# Reshaping a nanobody against a GIY-YIG nuclease family protein

The surface this nanobody covers runs from a short helix, across the neighbouring loops, to a strand. It belongs to a GIY-YIG nuclease family protein from Bacteroidota and mixes charged side chains with hydrophobic ones. Every structure and binding effect here is computed, and only experiments could confirm them.

Target: MINYIVYILHSEKLNRYYIGYTSNFDLRLEFHKNAPPNKYTANAEDWTLFFNLICNTKAQALSIEKHIKNMKSKVYVENLIKYPEISQKLLIKFKSDS

Starting nanobody: QVQLVESGGGLVQSGDSLRLSCTASGRSFRPLFMGWYRQAPGKRRELVADIFTNGLTLYADSVKGRFTISRDNTKDTVYLQMNSLKPEDTAVYYCNAFNLSSGKDYWGKGTQVTVSS

Computed backbone of the complex, before any changes:
Amino acid sequence: MINYIVYILHSEKLNRYYIGYTSNFDLRLEFHKNAPPNKYTANAEDWTLFFNLICNTKAQALSIEKHIKNMKSKVYVENLIKYPEISQKLLIKFKSDS
Amino acid sequence: QVQLVESGGGLVQSGDSLRLSCTASGRSFRPLFMGWYRQAPGKRRELVADIFTNGLTLYADSVKGRFTISRDNTKDTVYLQMNSLKPEDTAVYYCNAFNLSSGKDYWGKGTQVTVSS
Repeated sequence: MINYIVYILHSEKLNRYYIGYTSNFDLRLEFHKNAPPNKYTANAEDWTLFFNLICNTKAQALSIEKHIKNMKSKVYVENLIKYPEISQKLLIKFKSDS
Repeated sequence: QVQLVESGGGLVQSGDSLRLSCTASGRSFRPLFMGWYRQAPGKRRELVADIFTNGLTLYADSVKGRFTISRDNTKDTVYLQMNSLKPEDTAVYYCNAFNLSSGKDYWGKGTQVTVSS
């Protein structure tokens, strides 16, 4: 079984977000197999899973990941949790991407 | 040094419930996820359940609907509520925590769960 997952990690120490994508079986496998890039996540020991969104297709997940990255906005990222309807709108907006 | 301490195992009858707990101590990092594995005699260690810092949970198919993992951030403790236990659930249950920055797992010593028919 393959899940298409957009995820965001957060470090309070660095005050930074890391946006990623995986098509692994689950997020646990992603982090065991492909540990986040050393250059970005290696400088902190407090990374947490901040956000995750299961998508219906690979194309949808990649489009959503790219969209979030292109916003370059901590406020936008934080609003993903505060306003769950944003995730629903993203799934609808990118539903026809293929 | 990180230590994981399990408790709550025991001998119960089929259909009973048990609650396992695991407390992390001495840690200098925040585990990205914590969870439970189990190992029955003659079998490989297998995942039972994981929980991430944001509350996302993952369950093995064999325990879905019967087991519930939860986390108490104020005590650095994770729990496994095991309902409707079956003889097939008999195993040593191990607590696990994953450190993202090192890519390494930490393991508890295990707690025995035995379910008689």

Numbering is sequential along each chain, with no antibody scheme applied. All swaps are in the nanobody, and each mutant is built on the baseline, the best design so far.

## Asp50Glu + Phe52Tyr

In CDR2, Asp50 forms a salt bridge with target Arg28, while Phe52 rests against target Leu27, Arg28, Phe31 and Leu49. Does this pair favour binding or disfavour it?

Result: Disfavours it, by prediction. Glu50 keeps the bridge but approaches the target's like-charged Asp26, and Tyr52 hydrogen-bonds to the Arg28 backbone. Contacts with target Thr48 and His32 slip elsewhere, which, along with repulsion, may explain the loss.

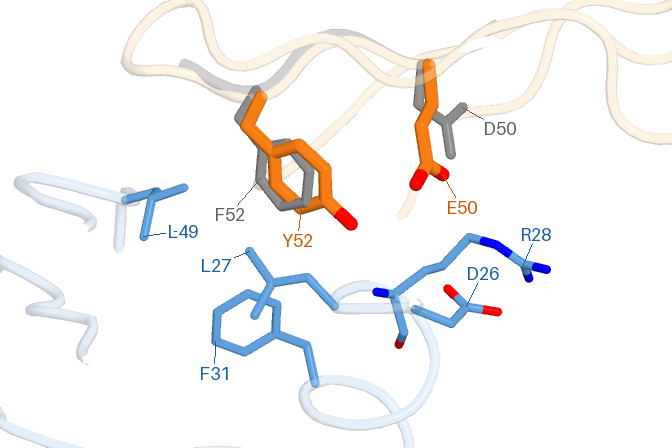
Phe52Tyr and Asp50Glu near target Asp26, Leu27, Arg28, Phe31 and Leu49, with old side chains gray, new ones orange and target residues blue. Here and below, any dashes link polar atoms that lie close in one sampled model; the discussion ignores those that don't recur across predictions.

## Asp50Glu + Phe52Val

We start from the same salt bridge and aromatic ring. Do these swaps compromise binding?

Result: Yes, severely, in the model. No reliable bound arrangement emerges. Valine is probably too small to span the patch that phenylalanine covers.

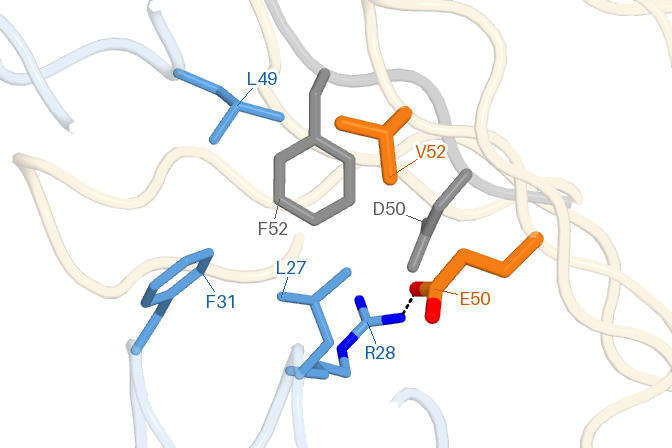
Phe52Val and Asp50Glu with target Leu27, Arg28, Phe31 and Leu49.

## Phe29Glu + Phe98Pro

Phe29 in CDR1 grazes target Glu45, and Phe98 in CDR3 lies against target Phe31 and His32. Your call: keep, cut or indifferent?

Result: Cut; predicted binding worsens sharply, and the nanobody's placement becomes uncertain. Proline removes an aromatic contact, and glutamate may repel the target's acidic loop.

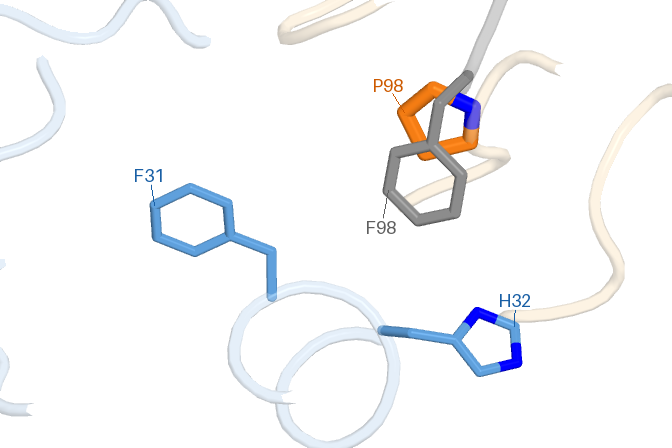
Phe98Pro beside target Phe31 and His32.

## Phe29Gly + Thr53Met

Phe29 again makes its faint contact. Thr53 in CDR2 touches target Thr48 and hydrogen-bonds to the Leu49 backbone. Is this mutant a worse binder?

Result: Yes, it is predicted to bind far worse, with no dependable docking. Methionine lacks threonine's hydroxyl, and glycine may loosen CDR1.

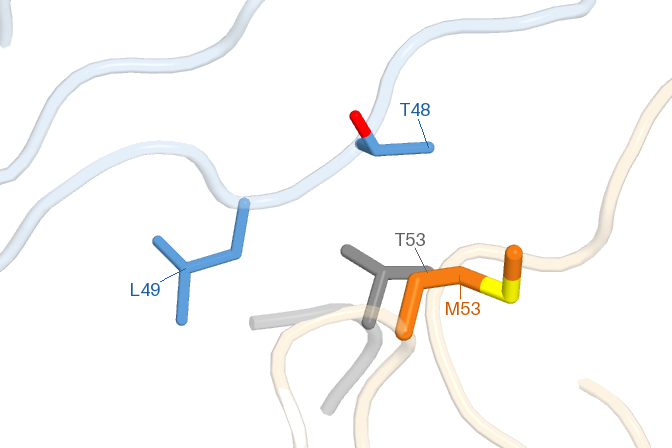
Thr53Met beside target Thr48 and Leu49.

## Phe52Thr + Leu100Lys + Asp105Pro

Phe52 covers its hydrophobic patch. In CDR3, Leu100 contacts target Phe31 and Trp47, and Asp105 hydrogen-bonds to target His32. True or false: these swaps change binding very little.

Result: False; computed binding deteriorates greatly, leaving no trustworthy complex. Weakening hydrophobic packing while removing a polar anchor plausibly costs too much.

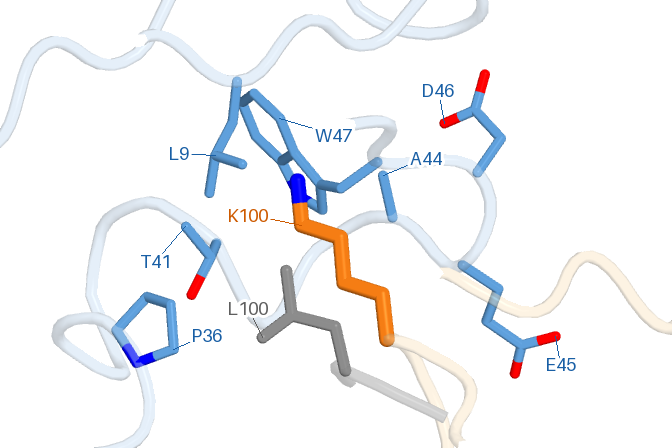
Leu100Lys, laid over the baseline pose, near target Pro36, Glu45 and Trp47.

## Phe52Gly + Phe98Pro + Leu100Asn

All three original side chains touch target Phe31. Do the swaps favour binding or disfavour it?

Result: The prediction strongly disfavours them, and the binding position is unresolved. Much of the hydrophobic cover for that ring presumably disappears.

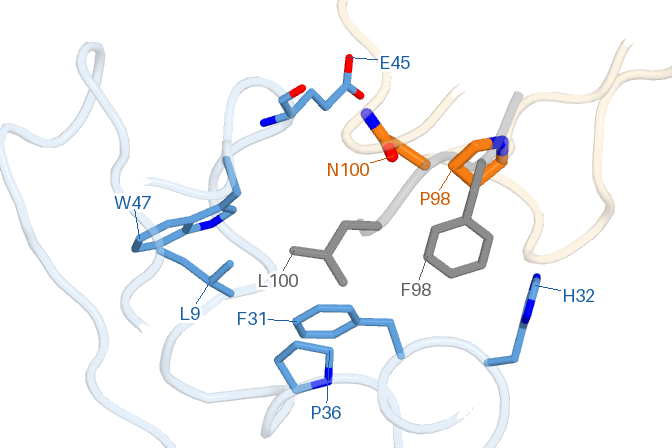
Leu100Asn and Phe98Pro, laid over the baseline pose, near target Phe31, His32 and Trp47.

## Leu32Pro + Phe98Tyr

Leu32 in CDR1 meets target Phe31, Thr48 and Leu49, and Phe98 meets target Phe31 and His32. Does this pair compromise binding?

Result: Yes, heavily, according to the model, which settles on no clear complex. Proline could distort CDR1, or tyrosine's hydroxyl could fit poorly.

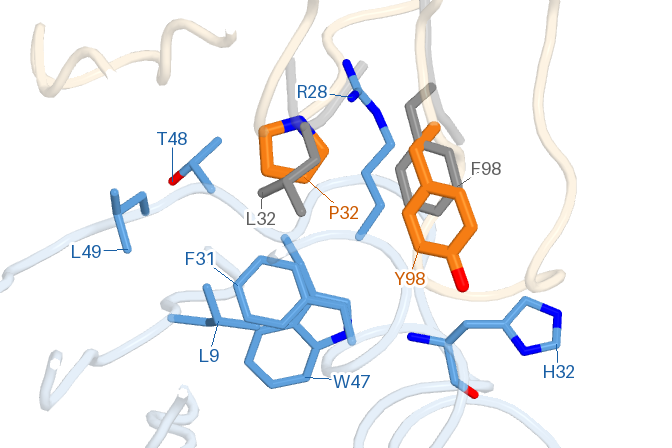
Phe98Tyr and Leu32Pro near target Phe31, His32, Thr48 and Leu49.

## Pro31Ile + Phe52Tyr + Asn99His

Pro31 in CDR1 and Asn99 in CDR3 have no stable target contacts, while Phe52 sits by the helix. Keep, cut or indifferent?

Result: Keep; predicted binding improves, and this becomes the baseline. Ile31 reaches target Asp46 and Thr48, His99 hydrogen-bonds to the target's Glu45 backbone, and Tyr52 bonds to target Asp26 and the Leu27 backbone.

The nanobody shifts, so its Arg27 pairs with target Glu45 while its Leu32 leaves target Phe31 and Thr48. Recruiting idle positions probably helps. Tyr52 also appeared in a losing mutant, so we cannot credit it alone.

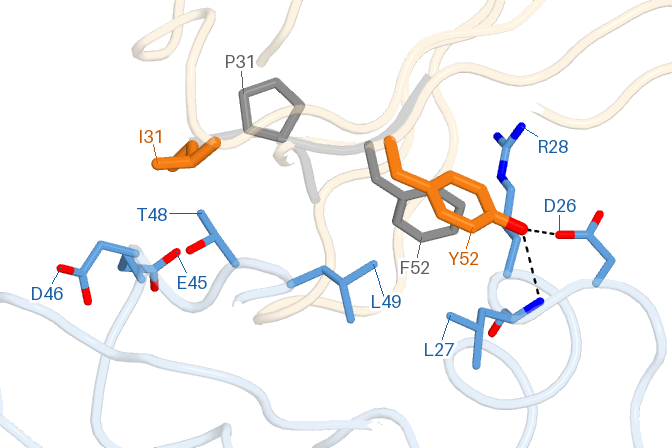
Phe52Tyr and Pro31Ile with target Asp26, Leu27, Asp46 and Thr48.

## Ser28Asp + Asp50Glu

Ser28 in CDR1 has no regular partner. Asp50 bridges to target Arg28 and now lies near target Asp26. Is this mutant a worse binder?

Result: No, it is expected to bind better, and both swaps carry forward. Nanobody Asp28 remains free. Glu50 leans on target Arg28 without the salt bridge, still near Asp26, and nanobody Leu100 gains contact with target Thr48. These contacts offer no clear explanation, but Glu50's earlier losses suggest that context matters.

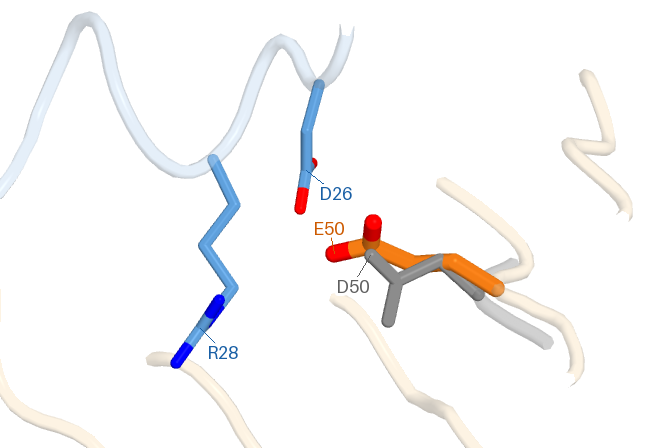
Asp50Glu between target Asp26 and Arg28.

## Ser101Asp + Ser102Tyr

In CDR3, Ser101 hydrogen-bonds to the backbone of target Ala44, Glu45 and Trp47, while Ser102 has no lasting contact. True or false: binding changes very little.

Result: False; modelled binding falls steeply, with no convincing fit. Aspartate probably cannot replace a hydroxyl donor in this acidic loop, though tyrosine's bulk may contribute.

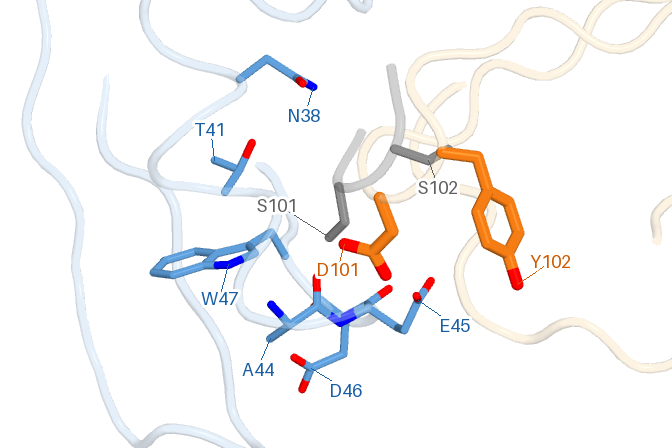
Ser101Asp and Ser102Tyr, laid over the baseline pose, near target Ala44, Glu45 and Trp47.

## Asn96Met + Phe98Leu

In CDR3, Asn96 brushes target Arg28, and Phe98 presses against target Arg28, Phe31 and His32. Favourable for binding, or unfavourable?

Result: Very unfavourable, as computed, and the docking is in doubt. Leucine stays hydrophobic but lacks the flat ring that likely suits these neighbours. Methionine may also intrude.

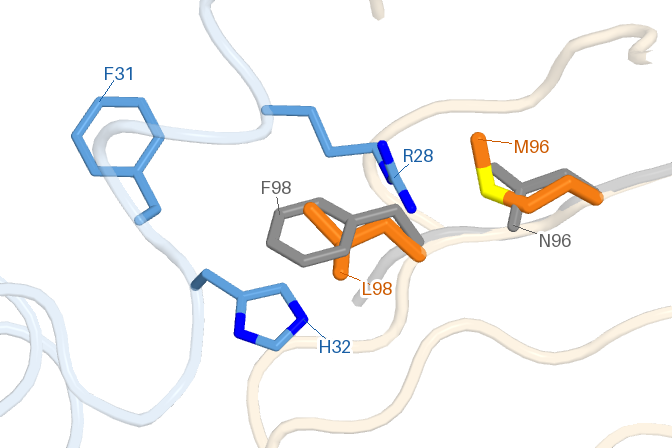
Phe98Leu and Asn96Met, laid over the baseline pose, with target Arg28, Phe31 and His32.

## Tyr52Phe + Thr53Asp + Phe98Tyr

Tyr52 and Thr53 hydrogen-bond to the target backbone at Leu27 and Leu49 respectively, and Phe98 covers the helix. Do these swaps compromise binding?

Result: Yes, the predicted loss is large, and no firm arrangement appears. Removing Tyr52's hydroxyl or placing charge against the strand could be responsible, as could Tyr98.

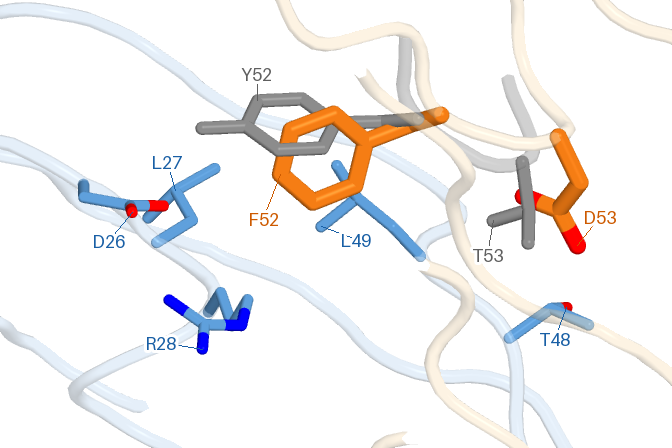
Tyr52Phe and Thr53Asp, laid over the baseline pose, near target Asp26, Leu27, Thr48 and Leu49.

## Leu56Tyr + Ser101Leu + Ser102Arg

Leu56 in CDR2 just reaches target Asn52, Ser101 grips the loop backbone, and Ser102 is unengaged. Keep, cut or indifferent?

Result: Cut; expected binding is far poorer, and the model cannot place the nanobody with assurance. Losing Ser101's small hydroxyl is again a likely cause, though not an isolated one.

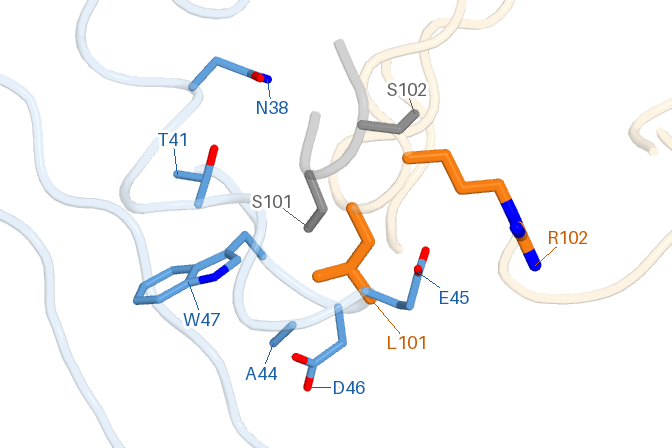
Ser101Leu and Ser102Arg, laid over the baseline pose, near target Ala44, Glu45 and Trp47.

## Ile31Thr + Leu56Thr

Ile31 rests on target Asp46 and Thr48, and Leu56 skims target Asn52. Is this mutant a worse binder?

Result: No, it is predicted to bind better and becomes the baseline. Thr31 retains both contacts. Thr56 hydrogen-bonds to target Asn52, and nanobody Asn54 regains its own bond there. Small polar side chains seem to suit these polar neighbours.

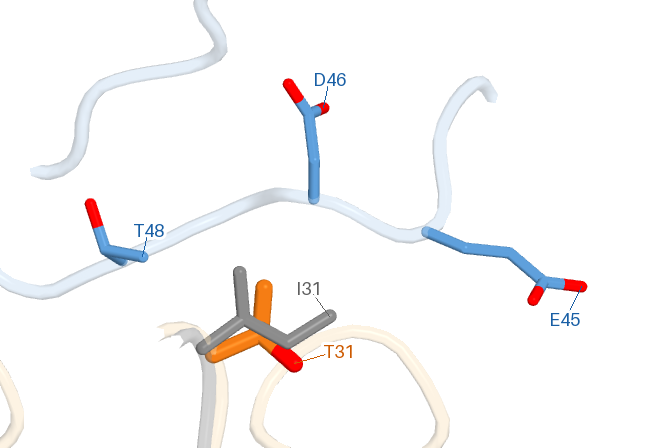
Ile31Thr beside target Glu45, Asp46 and Thr48.

## Thr53Gln + Asn54Leu + Asp105His

In CDR2, Thr53 and Asn54 hydrogen-bond to the target's Leu49 backbone and Asn52. Asp105 pairs with target Arg28 and bonds to His32. True or false: binding barely changes.

Result: False; computed binding drops sharply, and no credible complex forms. The swaps probably disturb polar anchors on both strand and helix.

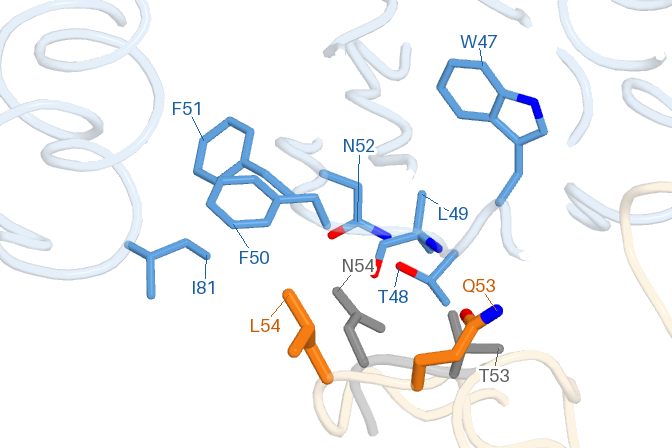
Asn54Leu and Thr53Gln along target Thr48, Leu49 and Asn52.

## Leu58Ala + Asn96Pro

Leu58 in CDR2 lies against target Phe25 and Asp26, while Asn96 lightly touches target Arg28. Does this pair favour binding or disfavour it?

Result: Disfavours it, by a wide predicted margin. Neither new residue holds a target contact. Alanine is likely too short, and proline may strain the base of CDR3.

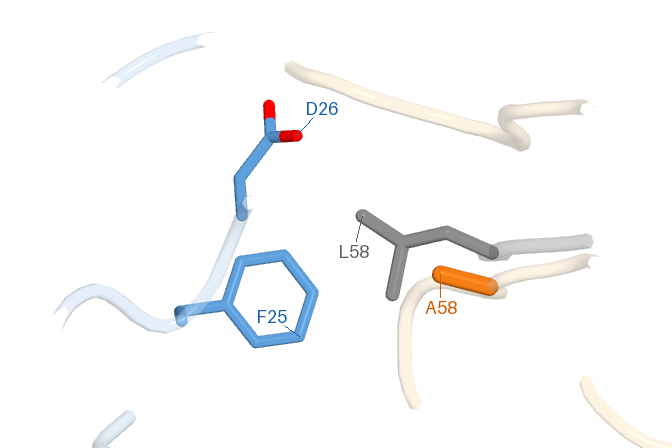
Leu58Ala beside target Phe25 and Asp26.

## Phe33Tyr + Glu50Asp + His99Arg

Phe33 in CDR1 nestles against target Leu27, Arg28 and Leu49. Glu50 touches target Arg28, and His99 bonds to the target's Glu45 backbone. Do these swaps compromise binding?

Result: Yes, greatly, in the prediction, which yields no secure placement. Asp50 was tolerated earlier, so suspicion falls more on Tyr33's hydroxyl among leucines or on Arg99's length.

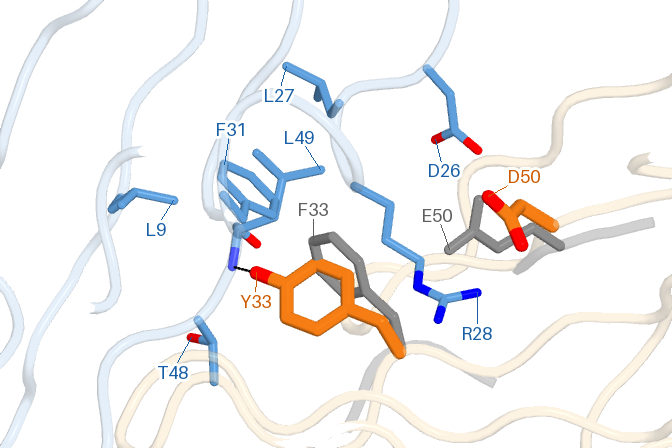
Phe33Tyr and Glu50Asp near target Asp26, Leu27, Arg28 and Leu49.

## What does this target want?

The best design carries Ser28Asp + Pro31Thr + Asp50Glu + Phe52Tyr + Leu56Thr + Asn99His. It is predicted to bind far better than the start, with a confidently modelled interface.

Final nanobody: QVQLVESGGGLVQSGDSLRLSCTASGRDFRTLFMGWYRQAPGKRRELVAEIYTNGTTLYADSVKGRFTISRDNTKDTVYLQMNSLKPEDTAVYYCNAFHLSSGKDYWGKGTQVTVSS

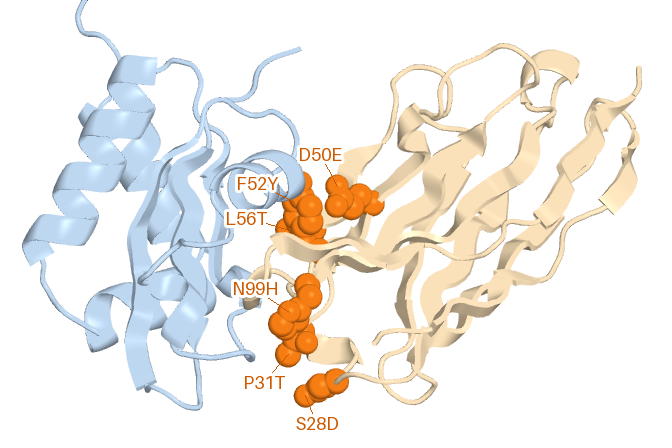
The final complex, with the target pale blue, the nanobody pale orange and side chains that differ from the start as orange spheres.

The predictions favour a hydrophobic centre: nanobody Phe33, Tyr52, Phe98 and Leu100 over target Leu27, Arg28, Phe31 and Leu49, with Leu58 covering target Phe25. Around target Arg28, they favour nanobody Asp105's negative charge, Tyr37's hydroxyl and Glu50's longer side chain.

Along the target's strand, they favour small polar residues: Thr31, Thr53, Asn54 and Thr56. At the acidic loop, Ser101 and His99 supply hydrogen bonds to the backbone, and Arg27 supplies a positive charge.

Because swaps always came in groups, the cautions are inferences. The predictions weigh against shrinking the central hydrophobic side chains, replacing Phe98 even with tyrosine, introducing prolines at the interface, and putting bulk or charge at nanobody positions 53 and 101.